Target, an anti-sigma factor antagonist from Amycolatopsis: MRQWPVGCRGATEIAITVRQIDDSAVVVAVRGEIDSTNAEALSGALSAALPGTARMIVDFGEVTFCGSSGLRVLVLAREACAARGTGFLVLPSPVVRRAVTMCELDRVLPLASEDETVTTRLTGHS

Starting binder, a nanobody of 114 residues: DVQLQESGGGLVQAGGSLRLSCAASGSIDDMLVVGWWRQAPGKEREFVARILSDRSTNLADSVKGRFTISIDSAENTLALQMNRLKPEDTAVYYCFAFKNGSYWGQGTQVTVSS

Co-folded model of the target and the binder:
Amino acid sequence: MRQWPVGCRGATEIAITVRQIDDSAVVVAVRGEIDSTNAEALSGALSAALPGTARMIVDFGEVTFCGSSGLRVLVLAREACAARGTGFLVLPSPVVRRAVTMCELDRVLPLASEDETVTTRLTGHS
Amino acid sequence: DVQLQESGGGLVQAGGSLRLSCAASGSIDDMLVVGWWRQAPGKEREFVARILSDRSTNLADSVKGRFTISIDSAENTLALQMNRLKPEDTAVYYCFAFKNGSYWGQGTQVTVSS
């Protein structure tokens, strides 16, 4: 039986950035692994960026793992955007696209095509 | 954790100006979002202005052209310059920051008389 160190209960690290890509669109970009230890921080960042935003883009291109808690955050963010008339789009990594499909959320979450992903990232990098 | 303290509220005639300031215990430059929300009597708290980690700014449509948001990195303060104030700007103004969680100030009252 493996013993875990007592008091060593760190949250999984993710890197989040929030940036404007034009007058009305915001990109929330995430790098790393999303699980139950960090999903609330991600949800908070999305909530803080939502007011006054006409389009929210969640860039998961550098996400290497996305558990069910991360997928739930995306679904709730989509619902919050819909309630406000804000556009919503996810830029997936292959891992995220697979997770969405395996959880049967591909008809709920708007995932960018590969062409949309490239176009969106070029616009946001200026 | 981050502690936020607002100052600069008060009573002003319509058409006047006020400058709100928010002092933070943590580095504002490390926040993902910093900004101002307001709550008028009997209404829900609403977004006013924010600065993102890339220093881009967003303002609510109702205040665009009248309000300016800024960071003074040397003083580690967030400011809201409010010009051409209207009675509908009357509210408690809250400083807000997000880093690993949401942090709110205590609020400062702004009252605009006609």

The site joined a strand surface of the target (I16 to Q20, with V26) to a helix face (A41, G44, A45, A48, A49 and L50) and the loop at P51 and G52. The nanobody met the strand mainly through CDR2, the helix mainly through CDR3, and the loop partly through framework residue F47. Residues were numbered sequentially along each chain, not by an antibody scheme.

Nothing was measured: the structures were computed, and every binding outcome was inferred from them. Each mutant was compared with the baseline, the best design up to that point.

## Mutant 1: V33R and D54E

V33R in CDR1 and D54E in CDR2 were together predicted to weaken binding. Binder V33 had rested on target A48, while binder D54 had lain against target R19 and hydrogen-bonded to the Q20 backbone. The mutant could not be placed reliably. Arginine may have suited the nonpolar contact poorly, or the longer glutamate may have disturbed the hydrogen bond.

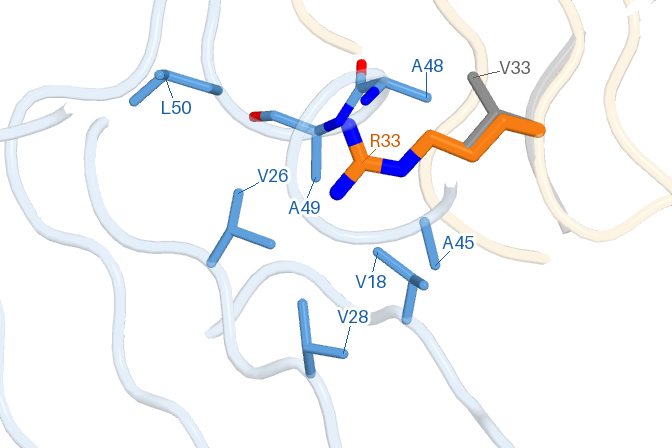
V33R near target V18, A48 and A49, overlaid on the baseline pose, with the old side chain gray, the new one orange and target residues blue. The close-ups each come from a single predicted structure, whose polar contacts are dashed; the text goes by what most predictions agree on, which may be fewer bonds.

## Mutant 2: L32M

With L32M in CDR1, predicted affinity fell. The leucine had touched target I16, but no dependable binding arrangement emerged with methionine. Both side chains are hydrophobic, and the contacts did not explain the loss. The starting design remained the baseline.

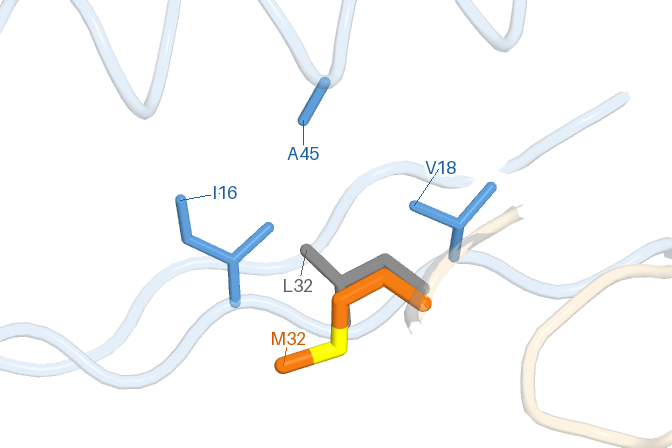
L32M beside target I16, V18 and A45.

## Mutant 3: L52R

The CDR2 edit L52R ranked lower. Binder L52 had nestled among target V18, R19, Q20 and V26, and its replacement left the complex uncertain. Arginine probably fitted badly there, bringing a long, charged side chain to two valines and a like-charged arginine.

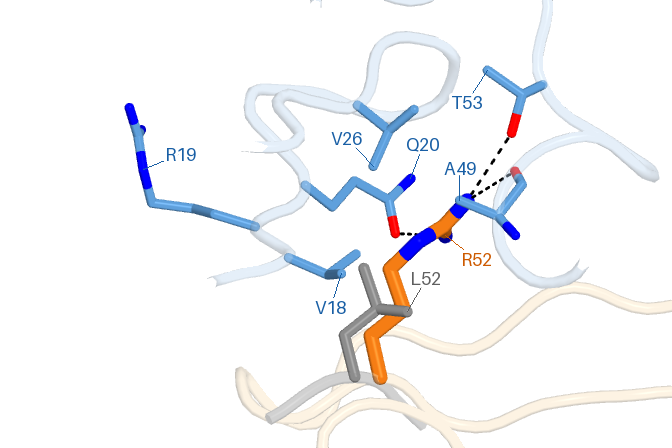
L52R among target V18, R19, Q20 and V26.

## Mutant 4: R50F and L52F

Two CDR2 edits, R50F and L52F, gave a predicted loss. Binder R50 had lain along target A49, hydrogen-bonding to the A49 and P51 backbone and to target T53. A phenylalanine side chain cannot donate such bonds, and the second ring may have crowded the strand. With no trustworthy pose, neither explanation could be singled out.

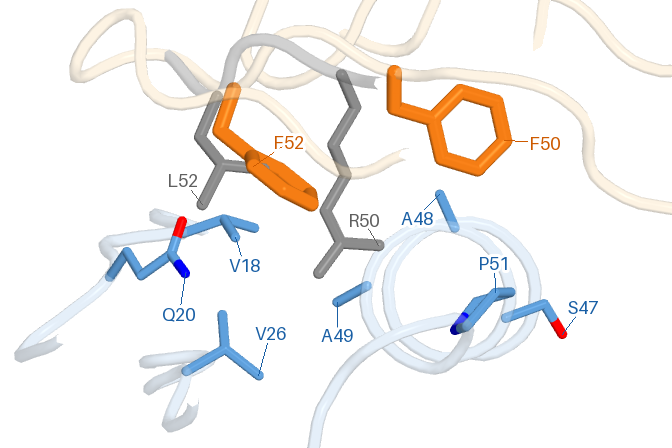
R50F and L52F near target V18, Q20, A49 and P51.

## Mutant 5: L52R and F96Y

Pairing L52R with F96Y in CDR3 lowered predicted affinity. The leucine had covered the target strand and binder F96 had contacted target A48, but the mutant's position was unresolved. Since L52R had already ranked lower alone, little could be learned about the tyrosine.

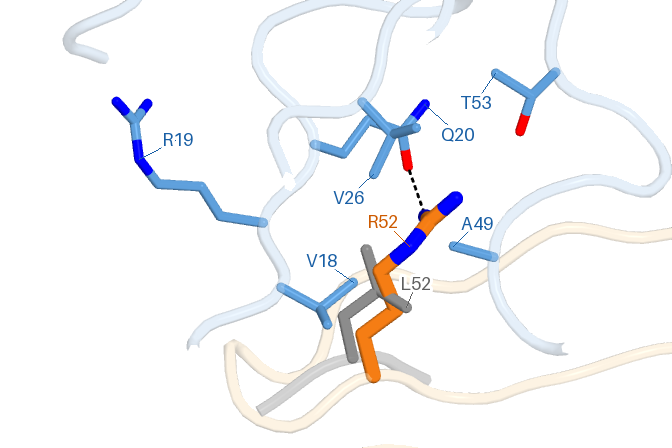
L52R beside target V18, R19 and V26.

## Mutant 6: L32F and N58D

L32F and the CDR2 edit N58D were predicted to weaken binding. The first enlarged the side chain facing target I16, and the second turned an amide that hydrogen-bonded to target Q20 into a charged group unable to donate a bond. Either could have been responsible, and no reliable complex was obtained.

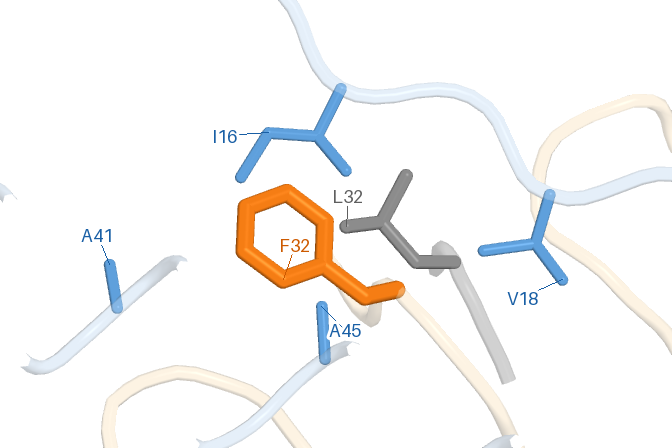
L32F near target I16, V18 and A45.

## Mutant 7: S102Q

S102Q in CDR3 left predicted affinity essentially unchanged. The serine had made no lasting contact, and glutamine only grazed target S47, as might be expected at the rim of an interface. A backbone-to-backbone hydrogen bond also appeared between binder S53 and target V18, but the edit was not kept.

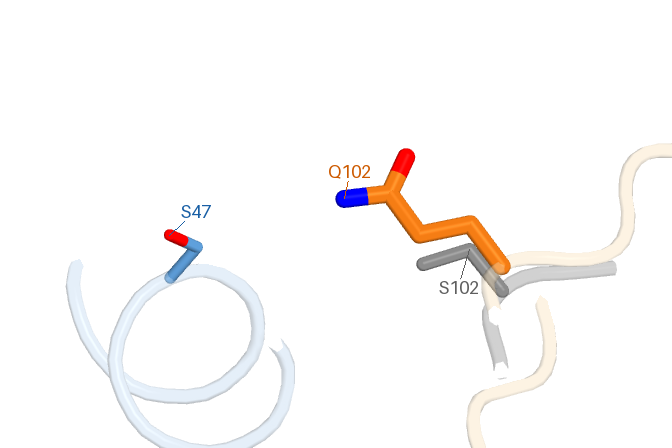
S102Q next to target S47.

## Mutant 8: F98Y

The CDR3 edit F98Y ranked level with the baseline. Phenylalanine had lain over target A41, G44 and A45, whose small size leaves room for a flat ring. Tyrosine covered G44, A45 and A48 and hydrogen-bonded to the A41 backbone, while binder L52 lost touch with target Q20. These changes may have cancelled out, and F98 was retained.

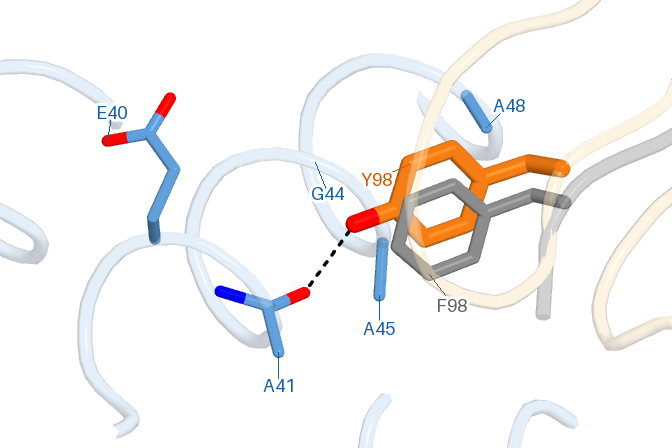
F98Y over target A41, G44, A45 and A48.

## Mutant 9: R50V

R50V made no appreciable difference to predicted binding. The arginine's hydrogen bonds to target A49, P51 and T53 disappeared, and the nanobody adopted another pose, in which valine brushed target V108. The similar rank therefore did not show that those bonds were dispensable at the original site. The baseline stood.

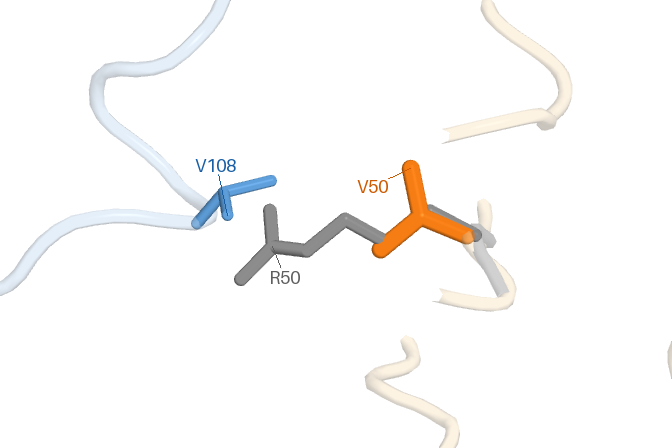
R50V near target V108, with the old binder overlaid on the new pose.

## Mutant 10: S53F and F98Y

Predicted affinity fell when S53F in CDR2 accompanied F98Y. Binder S53 had hydrogen-bonded to the target V18 backbone and F98 had covered the helix, but the mutant had no credible placement. Because F98Y alone had been neutral, the likelier cause was the bulky ring replacing a small, polar serine at the strand.

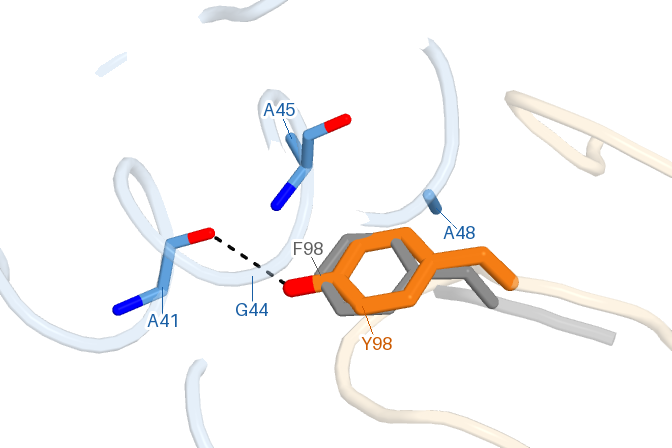
F98Y beside target A41, G44 and A45.

## Mutant 11: R50K and S56T

R50K and S56T, both in CDR2, produced a large predicted gain. Lysine, whose amino group suits backbone carbonyls, kept the bonds to target A49 and P51 and the contact with A49, although the bond to target T53 was lost. Threonine pressed against target Q20, which serine had only skimmed, and binder L32 reached target T17 and V18. The gain could not be assigned to either edit alone, and both entered the new baseline.

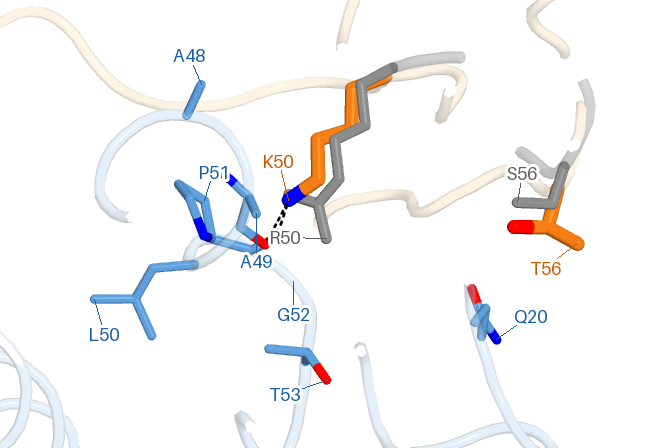
R50K and S56T with target Q20, A49, P51 and T53.

## Mutant 12: T56A

T56A was predicted to strengthen binding and became the baseline. Alanine still contacted target Q20, so threonine's hydroxyl was apparently unnecessary. Binder S53 gained a backbone-to-backbone bond with target V18, while binder L32 lost its contacts with T17 and V18. The smaller residue may have let CDR2 settle better against the strand.

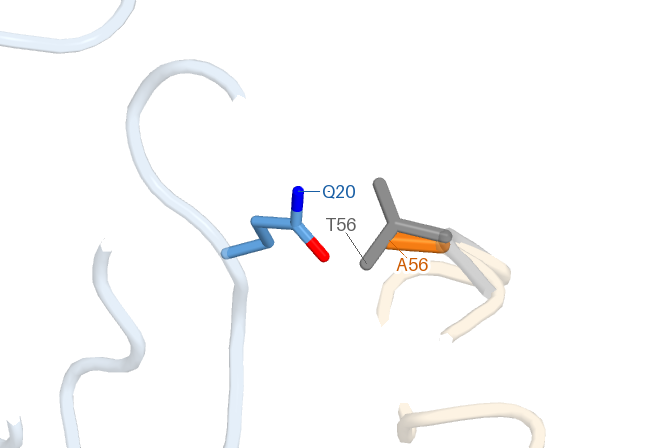
T56A against target Q20.

## Mutant 13: N58Y and N100E

N58Y with the CDR3 edit N100E ranked far lower. Tyrosine exchanged the hydrogen bond to target Q20 for packing against target Q20, G52 and T53, whereas binder residue 100 only grazed target A41 before and after. Binder L32 reached target V18, but binder L52 lost Q20 and S53 lost its backbone-to-backbone bond. This suggested that the ring had disturbed CDR2, although the new charge may also have contributed.

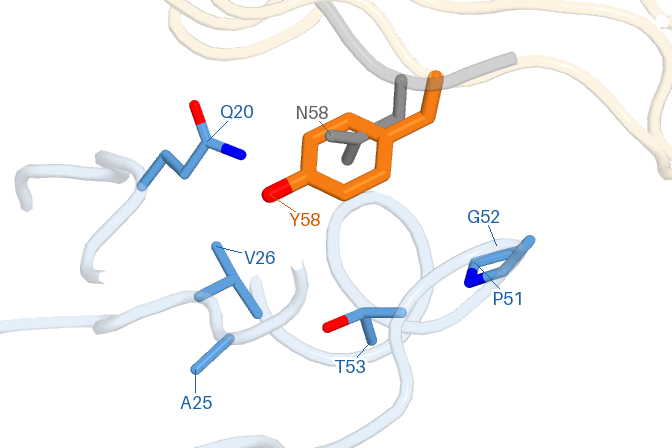
N58Y near target Q20, G52 and T53.

## Mutant 14: F98I

F98I caused a large predicted loss. In the baseline the ring had spanned target G44, A45 and A48, whereas isoleucine yielded no convincing complex. Given that tyrosine had been tolerated, this shallow helix face seemed to need a flat aromatic surface more than hydrophobicity alone.

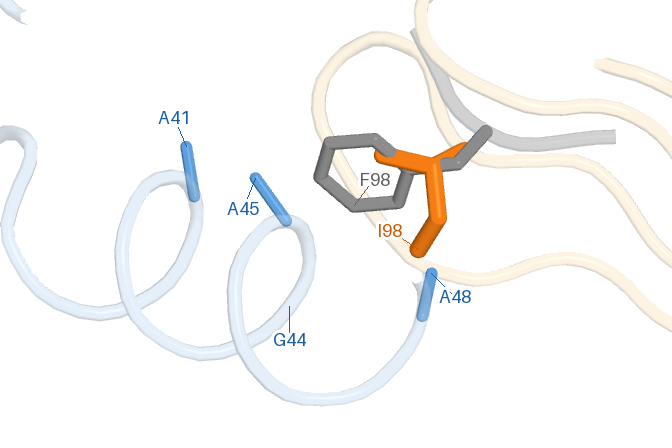
F98I facing target G44, A45 and A48.

## Mutant 15: K50F and F98W

With K50F and F98W, predicted affinity dropped sharply. The baseline lysine had hydrogen-bonded to the backbone of target A48, A49 and P51, which phenylalanine could not do, and tryptophan enlarged the ring lying on the helix. The pose was indeterminate, and tryptophan's own effect remained unknown.

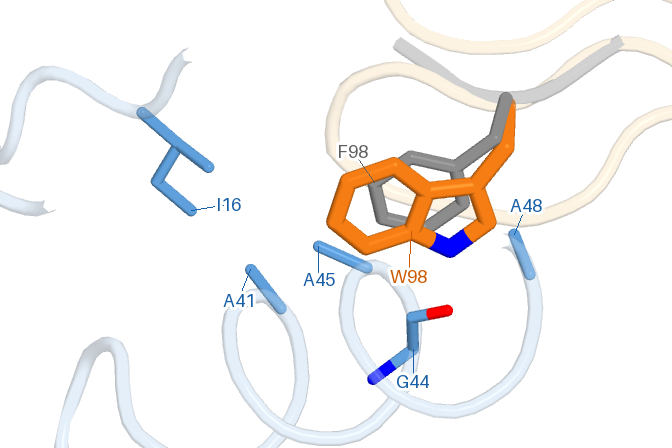
F98W near target I16, G44, A45 and A48, overlaid on the baseline pose.

## Mutant 16: L32K

L32K ranked higher and was carried forward. Lysine made only glancing contact with target I16 and V18, where leucine had packed against I16. However, binder S53 now rested on target T17 and V18, and binder F98 traded target A48 for I16. The benefit may have come from these neighbouring adjustments, although the contacts did not reveal why methionine had behaved differently in the starting design.

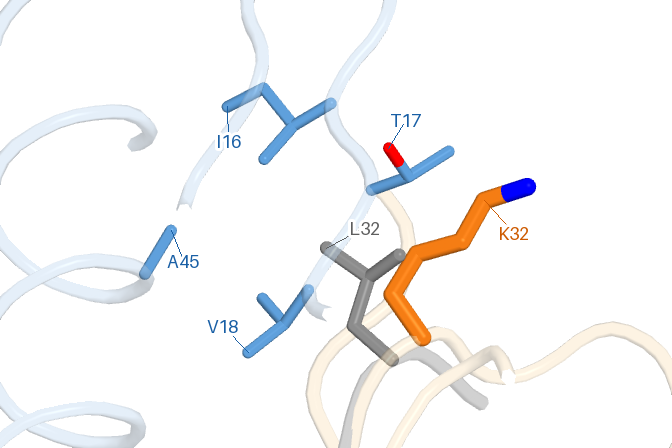
L32K beside target I16, T17 and V18.

## Mutant 17: D54R

D54R brought a predicted loss. Aspartate had lain against target R19 and bonded to the Q20 backbone, but arginine kept no stable contact. Binder L52 also lost target R19 and Q20, and binder F47 lost target G52. Placing a positive charge beside R19 had probably pushed CDR2 away.

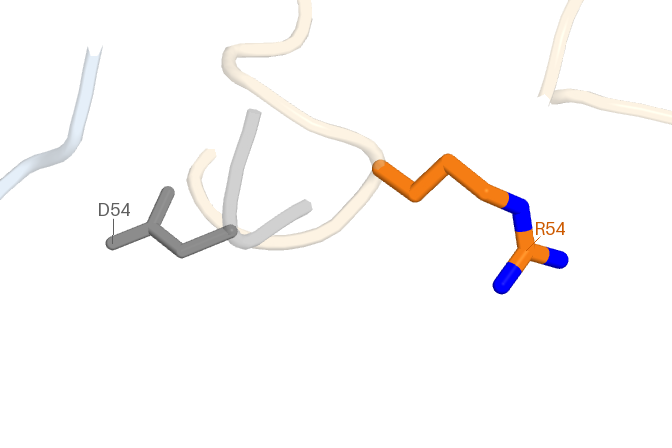
D54R, with the old binder overlaid on the new pose and no target residue close enough to be drawn.

## Mutant 18: F96W

F96W was predicted to weaken binding greatly. Tryptophan contacted target A48 just as phenylalanine had, and binder L52 even gained target V26. The contacts thus offered no explanation, although the larger ring may have strained the surrounding packing.

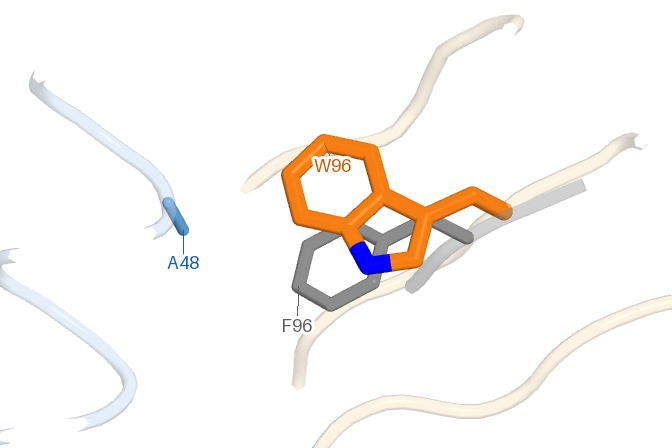
F96W against target A48.

## Mutant 19: L52T and S102L

Combining L52T with S102L gave a large fall in predicted affinity. Threonine kept target V18 but lost R19 and Q20, while the new leucine packed against target G44, which serine had scarcely reached. Binder K50 lost its bond to the target A48 backbone, and binder S53 lost target T17. Reduced coverage of the strand was a plausible cause, but neither edit was tested alone.

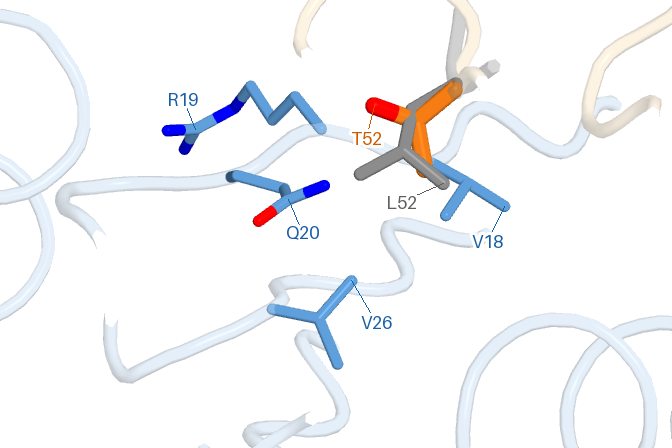
L52T near target V18, R19, Q20 and V26.

## The final design

Mutant 16 was the best overall, carrying L32K, R50K and S56A relative to the start. It ranked far higher than the starting nanobody, and its interface was predicted with confidence.

Final sequence: DVQLQESGGGLVQAGGSLRLSCAASGSIDDMKVVGWWRQAPGKEREFVAKILSDRATNLADSVKGRFTISIDSAENTLALQMNRLKPEDTAVYYCFAFKNGSYWGQGTQVTVSS

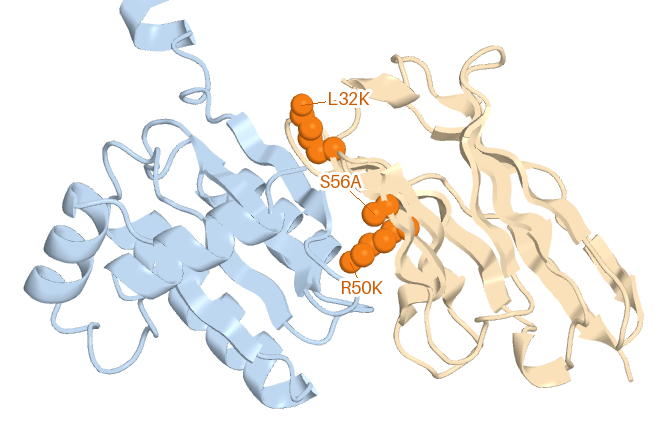
The final complex, with the target pale blue, the binder pale orange and side chains that differ from the start as orange spheres.

Along the target strand from T17 to Q20, the predictions favored a closely fitted CDR2: leucine at binder position 52, serine at 53 bonding to the V18 backbone, aspartate at 54 beside R19, and a small alanine at 56 and a hydrogen-bonding asparagine at 58 against Q20. At the end of the helix they favored a donor at binder position 50, lysine in the best design, for the backbone of target A48, A49 and P51, with binder F47 covering the loop.

On the helix face they favored binder V33 and F96 against target A48, and a flat ring at binder position 98, with tyrosine about equal to phenylalanine. Lysine was preferred at binder position 32 despite little direct contact. The predictions argued against arginine at 52 or 54, methionine at 32, tryptophan at 96 and isoleucine at 98. New aromatic rings in CDR2 also appeared best avoided, although they were only examined in combined edits.